Side-chain changes in a nanobody against a VbhA antitoxin protein

The target is the antitoxin VbhA domain-containing protein from Mycobacteriales.

Target sequence: MPGFVVEFNRRTRERRVREFDDPGDAMRMRLQLESERVDGDIEIAALTSKSLETLQRTHSRYFTGKELTAI

Starting nanobody, numbered sequentially along the chain: EVQLLESGGGEVQPGGSLRLSCAASGFTFSGYLMSWYRQAPGKQREWVSVINKKGSTVYAESVKGRFTISRDNAKNTLYLQMSSLRAEDTAVYYCAKEGYREAKISPDYWGQGTLVTVKP

Predicted starting complex, target first:
């Protein structure tokens, strides 16, 4: 099953989602992003899900704003 | 030149303990995620544990509660404290430096490994 990393801004509801074939790669990316995070409004989650579509249903609060596509 | 040198392997009885060390040089050690992997005879290399720059850790399920990864950034050294060792833990243990490549974090440098043998 794929892994996903979600960066979610609690204040703006903006998010960035990254998908990985291996959940272990999502976990390592979460650890990297957490070590670099300075903004207390940013939530970082590593999640395992069948698909992005499924994740949008099971974790809908991350998907109420827009996707940040830069970088 | 990046160098990683593992030490501390040896023979131990089931239920015993060992502490592995990995001396790092050639890069800014404190700036990177560091990992332990292991490879048992005839098996693929498998991830054991990872630690980030701020000391947050994750473990493979098979070692959780028995192994502790740590780092000393002042000494450029990564550690793995292993306890409650089992026959299944017999492997060559590798230190790895994680790098960012192709949109993911994965090992970009490896040590030569240190052998851990758990014998009855």
């Amino acid at each position: 099953m794929p892994g996903f990393v979600v960066e979610f801004n609690r204040r703006t509801r903006e998010r960035r989602v990254r998908e990985f074939d291996d959940p272990g790669d999502a976990m390592r990316m979460r650890l990297q992003l957490e070590s670099e995070r300075v903004d207390g409004d940013i939530e970082i989650a590593a999640l395992t899900s069948k698909s992005l579509e499924t994740l949008q249903r099971t974790h809908s609060r991350y998907f109420t704003g827009k996707e940040l596509t830069a970088i | 030149e990046v160098q990683l040198l593992e030490s501390g392997g040896g023979e131990v009885q089931p239920g015993g303990s060992l502490r592995l060390s990995c001396a790092a040089s050639g890069f800014t050690f404190s700036g990177y995620l560091m990992s332990w992997y292991r490879q048992a005879p005839g098996k693929q290399r498998e991830w054991v544990s990872v630690i980030n720059k701020k000391g947050s850790t994750v473990y493979a399920e098979s070692v959780k509660g028995r192994f502790t990864i740590s780092r000393d950034n002042a000494k450029n050294t990564l550690y793995l404290q292993m306890s409650s060792l089992r026959a299944e833990d017999t492997a060559v243990y590798y230190c790895a430096k994680e790098g960012y490549r192709e949109a993911k974090i994965s090992p970009d440098y490896w040590g030569q490994g240190t052998l851990v043998t758990v014998k009855p």

All structures and effects on binding described here come from computation, not from measurement.

The starting nanobody serves as the reference until a mutant outranks it. The first mutation is Ile105Val, in the binder's CDR3 loop, where isoleucine rests against target Arg28, Met29 and Gln32. The mutant ranks about the same, so Ile105 stays. Valine reaches the same residues, which suggests that isoleucine's extra carbon adds little.

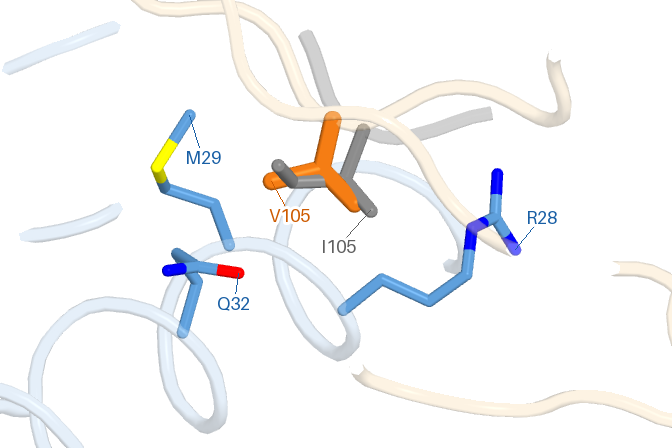
Ile105Val, with the old side chain in gray, the new one in orange, and target Arg28, Met29 and Gln32 in blue. These views use one predicted model apiece and draw its polar contacts as dashes; only those that persist from model to model count as bonds in the text.

Lys53Ser and Lys104Ser come together. Binder Lys53, in CDR2, lies against target Ser35, while Lys104, in CDR3, contacts target Phe20 and forms a salt bridge with Asp25. Computed binding goes down sharply. The mutant cannot be placed reliably on the target, so its contacts are unknown. Losing the salt bridge is a plausible cost, but either mutation could be responsible.

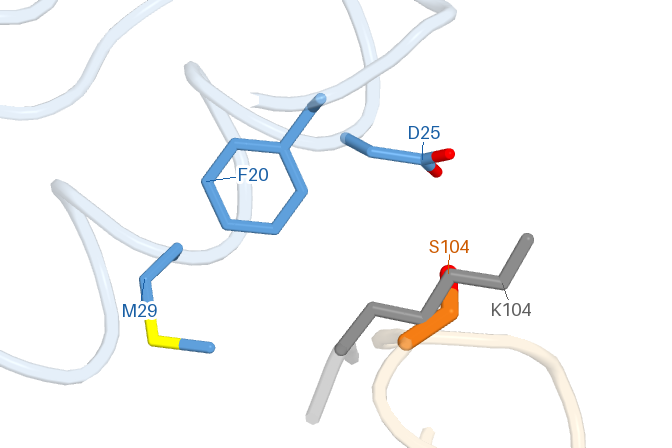
Lys104Ser, overlaid on the reference pose, with target Phe20, Asp25 and Met29.

The next mutant pairs Asn52Phe in CDR2 with Glu98Trp in CDR3. Binder Asn52 hydrogen-bonds to the backbone of target Leu31 and sits against Leu31 and Ser35, whereas Glu98 only grazes target Arg28. The pair ranks far worse, and no dependable complex emerges. Either large ring might crowd the target helix, though their effects cannot be separated.

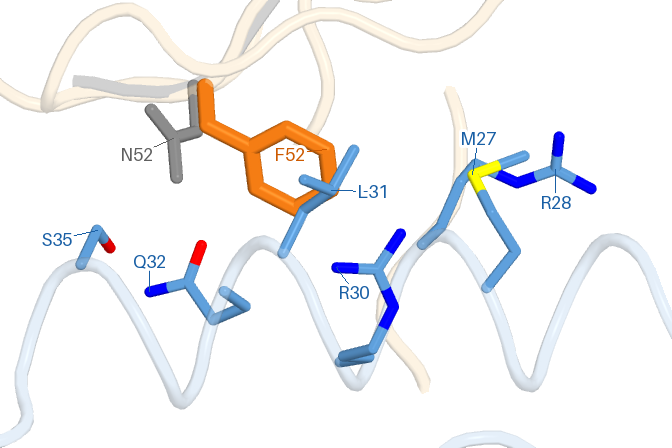
Asn52Phe, overlaid on the reference pose, with target residues including Leu31, Gln32 and Ser35.

Leu33Asn, in CDR1, is combined with Ile105Val. Binder Leu33 touches target Leu31 and Gln32, and Ile105 meets target Arg28, Met29 and Gln32. This combination is predicted to diminish binding, and its geometry is uncertain. Since Ile105Val alone is neutral, suspicion falls on Leu33Asn, which puts a polar amide where a leucine lay against another leucine.

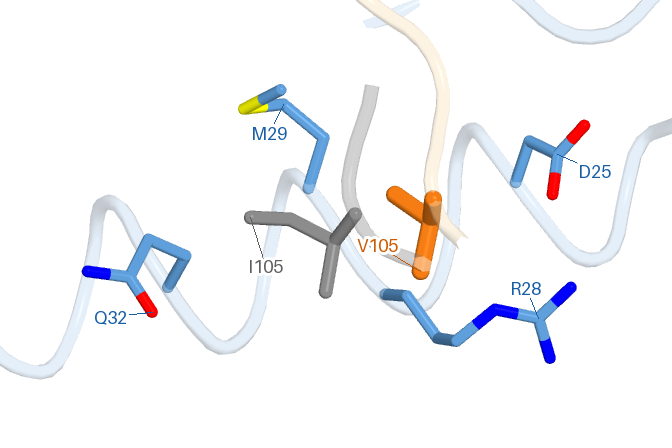
Ile105Val, overlaid on the reference pose, with target Asp25, Arg28, Met29 and Gln32.

Lys104Arg exchanges the lysine beside target Phe20 and Asp25 for another positive residue. The mutant ranks worse and has no trustworthy pose. Charge alone seems insufficient here, perhaps because arginine's broad, flat tip fits less well than lysine's compact amine.

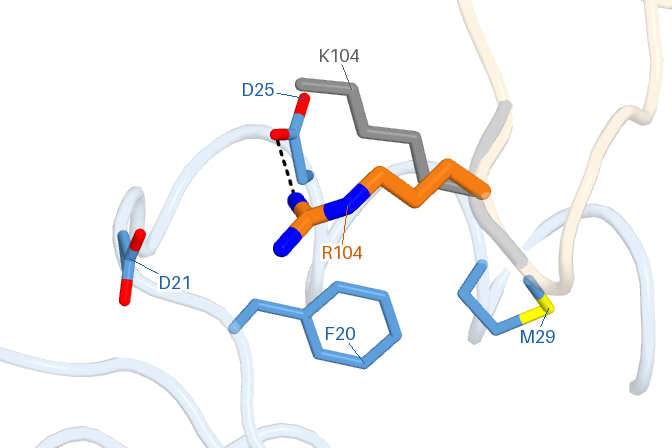
Lys104Arg with target Phe20, Asp21, Asp25 and Met29.

Asn52Ile and Lys104Asn replace the asparagine that bonds to the target's Leu31 backbone and the lysine that pairs with its Asp25. Together they are expected to reduce affinity greatly. The binding mode is unresolved. Isoleucine's side chain cannot hydrogen-bond and asparagine has no charge, so either substitution may contribute.

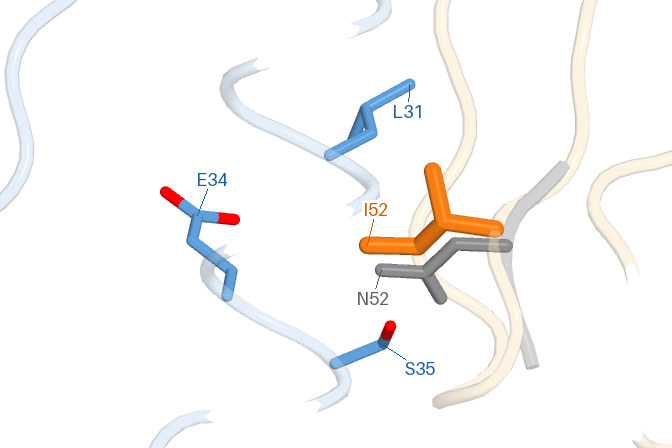
Asn52Ile, overlaid on the reference pose, with target Leu31, Glu34 and Ser35.

Asn52Ser, on its own, shortens the side chain that meets target Leu31 and Ser35. Computed binding is essentially unchanged, and the reference keeps Asn52. Serine still touches Leu31 but gives up the backbone hydrogen bond and the Ser35 contact, while binder Glu98 settles against target Arg28. That hydrogen bond therefore looks dispensable, at least when the replacement is small and polar.

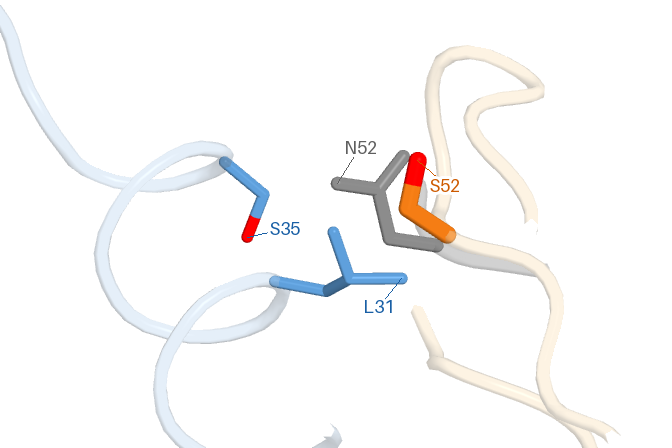
Asn52Ser with target Leu31 and Ser35.

Lys104His puts a ring in place of the lysine that reaches target Phe20 and Asp25. It ranks far worse, with no clear placement on the target. Histidine is shorter and mostly uncharged, so it probably cannot sustain the salt bridge. Alongside the milder loss with arginine, this suggests that both charge and shape matter.

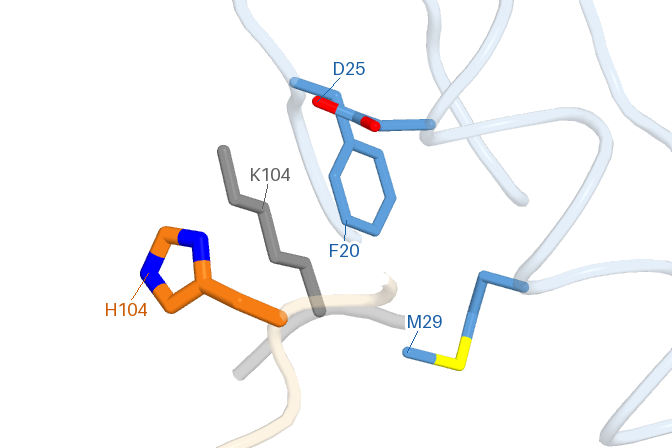
Lys104His, overlaid on the reference pose, with target Phe20, Asp25 and Met29.

Ile105Thr alters the binder residue lying against target Arg28, Met29 and Gln32. Computed binding drops steeply, and the pose is uncertain. The comparison with valine is useful: threonine has nearly the same shape but carries a hydroxyl in place of a methyl. The likely problem is burying a polar group, which must shed water, at a spot suited to hydrocarbon.

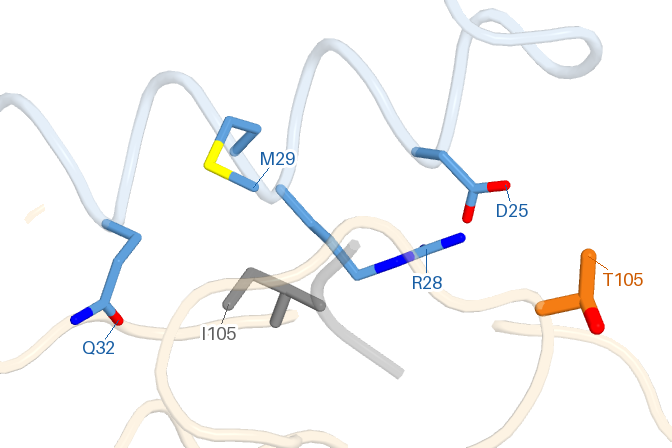
Ile105Thr, overlaid on the reference pose, with target Asp25, Arg28, Met29 and Gln32.

Ser56Glu changes a CDR2 serine that only brushes target Leu31. The mutant ranks better and becomes the reference, so Glu56 is carried forward. The new glutamate lies near target Glu34, a pairing of like charges that does not explain the gain. Elsewhere, binder Glu98 comes against target Arg28, but that also happens in the neutral Asn52Ser mutant.

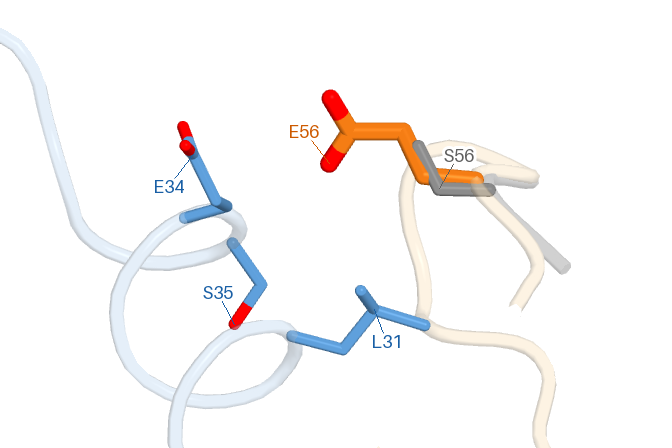
Ser56Glu with target Leu31, Glu34 and Ser35.

Lys53Glu reverses the charge of the binder residue resting on target Ser35. It is predicted to diminish binding severely. Glutamate hardly reaches Ser35, and because that serine is flanked by target Glu34 and Glu36, repulsion may add to the lost contact. A negative charge can thus fare very differently at nearby positions in one loop.

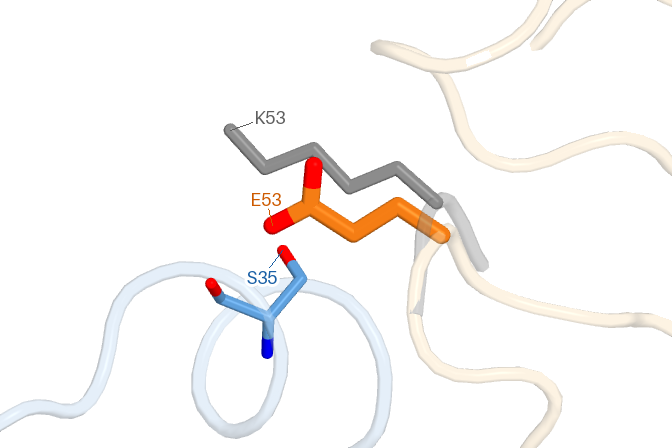
Lys53Glu with target Ser35.

Thr57Trp enlarges a CDR2 residue that has only marginal contact with target Leu31. The ranking holds about level, and Thr57 is retained. Tryptophan engages Leu31 no more than threonine does, so its added bulk probably lies outside the interface.

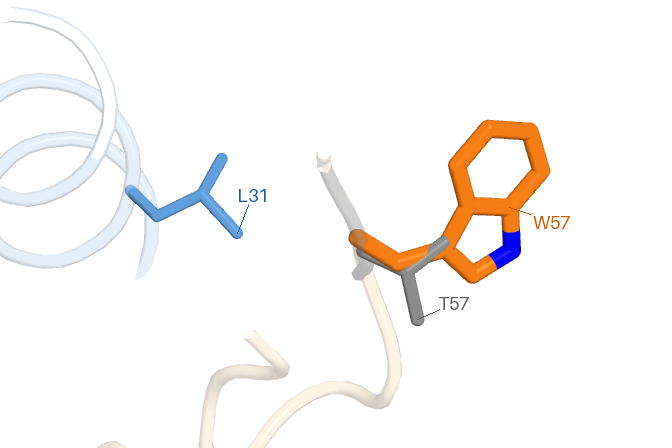
Thr57Trp with target Leu31.

Tyr100His acts on CDR3, where the tyrosine of the current reference leans on target Met29 and Gln32. This mutant ranks far worse. No reliable structure shows why, but a smaller, more polar ring would plausibly cover the methionine less well.

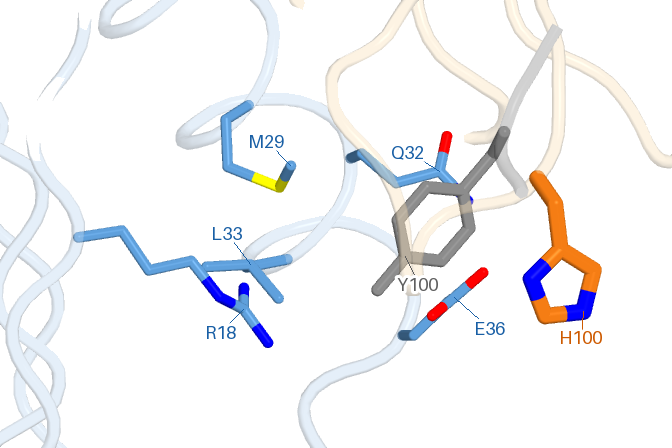
Tyr100His, overlaid on the reference pose, with target residues including Met29, Gln32 and Leu33.

Ala103Gly removes a CDR3 methyl group that skims target Arg18 and Met29. Computed binding scarcely moves, and the reference stands. The glycine backbone makes a hydrogen bond to Arg18, whose benefit may be offset by the cost of ordering a more flexible loop.

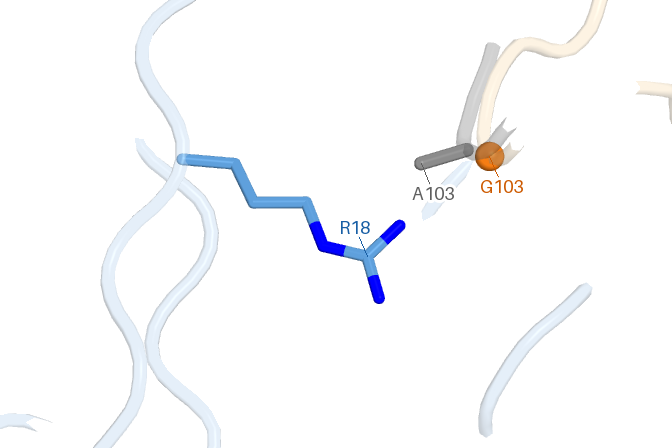
Ala103Gly with target Arg18.

Ala103Glu replaces the same alanine, at the fringe of target Arg18 and Met29, with a longer, acidic side chain. The mutation is expected to enhance affinity, and it joins Ser56Glu in the reference. Glu103 forms salt bridges with Arg16 and Arg18 on a target strand and also touches target Ile71. It probably helps by reaching positive charges that neither alanine nor glycine can balance.

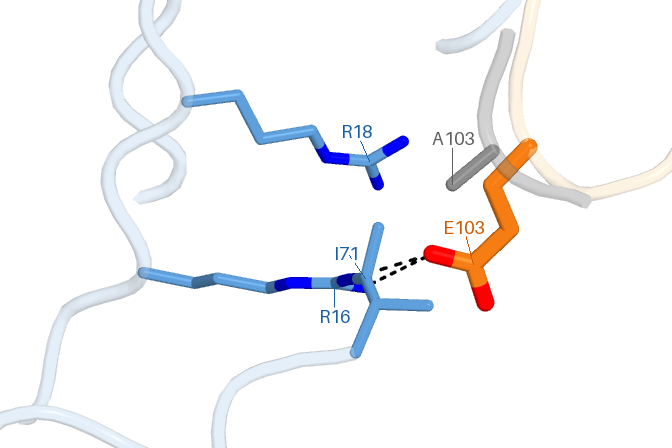
Ala103Glu with target Arg16, Arg18 and Ile71.

Tyr100Asn substitutes a small amide for the ring lying on target Met29 and Gln32. Computed binding goes down by a wide margin, and the complex is poorly defined. As with histidine, the result suggests that this position needs a broad, largely nonpolar surface.

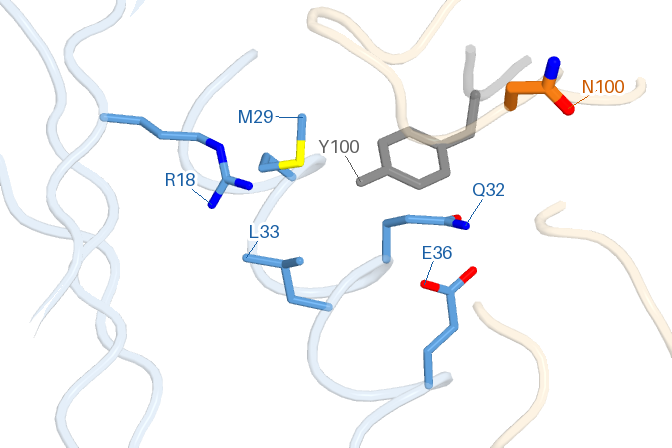
Tyr100Asn, overlaid on the reference pose, with target residues including Met29, Gln32 and Leu33.

Val58Ala and Tyr100Trp are made together. Binder Val58, in CDR2, contacts target Met27 and Leu31, while Tyr100 covers target Met29 and Gln32. The pair is predicted to boost binding, and both mutations enter the reference. Alanine keeps valine's partners, and tryptophan keeps tyrosine's while extending to target Leu33. A benefit from the larger ring would fit the losses with histidine and asparagine, but neither mutation is tested alone, so the credit belongs to the pair.

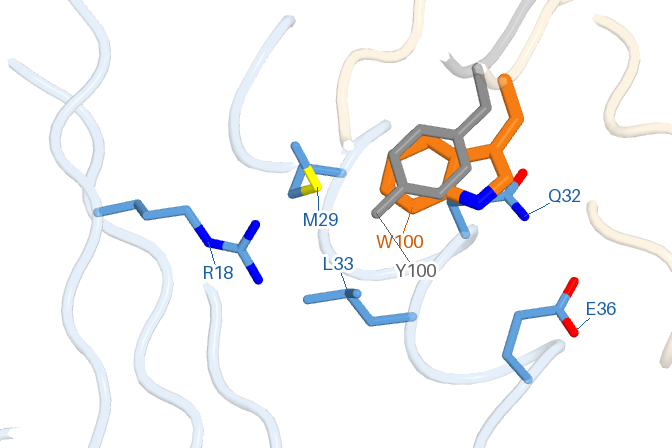
Tyr100Trp with target Arg18, Met29, Gln32, Leu33 and Glu36.

The best design overall carries Ser56Glu, Val58Ala, Tyr100Trp and Ala103Glu. It ranks far better than the starting nanobody, and its interface is predicted with confidence.

Final sequence: EVQLLESGGGEVQPGGSLRLSCAASGFTFSGYLMSWYRQAPGKQREWVSVINKKGETAYAESVKGRFTISRDNAKNTLYLQMSSLRAEDTAVYYCAKEGWREEKISPDYWGQGTLVTVKP

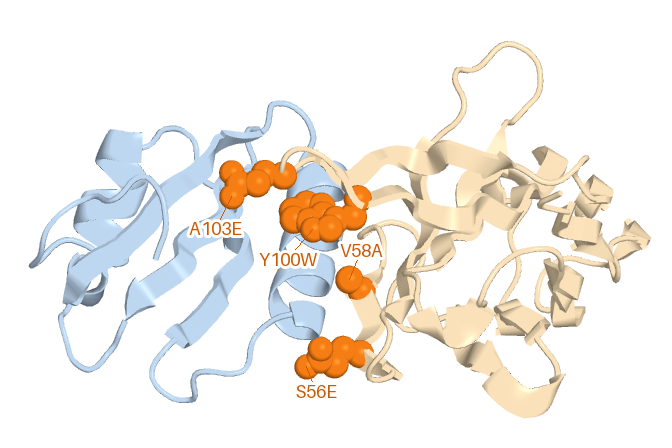
The whole final complex, with the target in pale blue, the binder in pale orange, and the side chains that differ from the start as orange spheres.

Against this target, the predictions favor a nonpolar core laid along the helix. In the final complex, binder Trp100 and Ile105 cover target Met29 and Gln32, while binder Leu33, Trp47 and Ala58 between them cover target Met27 and Leu31. Position 100 does best with a large aromatic ring, 105 with isoleucine or valine, and 33 apparently with a hydrophobic residue, whereas alanine suffices at 58 alongside Trp100. Target Arg28 rests on binder Val50, hydrogen-bonds to binder Tyr37 and pairs with binder Glu98, though none of these is varied alone.

Around that core, the predictions favor glutamate at binder position 103, which keeps its salt bridge to target Arg16 in the final complex, and lysine at 53, which there pairs with target Glu36. A small polar residue suits position 52, and glutamate is preferred at 56 for reasons the contacts leave unclear. Lysine outranks its tested replacements at 104, although its early contacts are not evident in the final model. The changes to avoid are smaller, polar residues at 100, polarity at 105 and probably 33, a negative charge at 53, and replacement of Lys104. Bulky nonpolar residues at 52 are also suspect, but that evidence comes only from double mutants.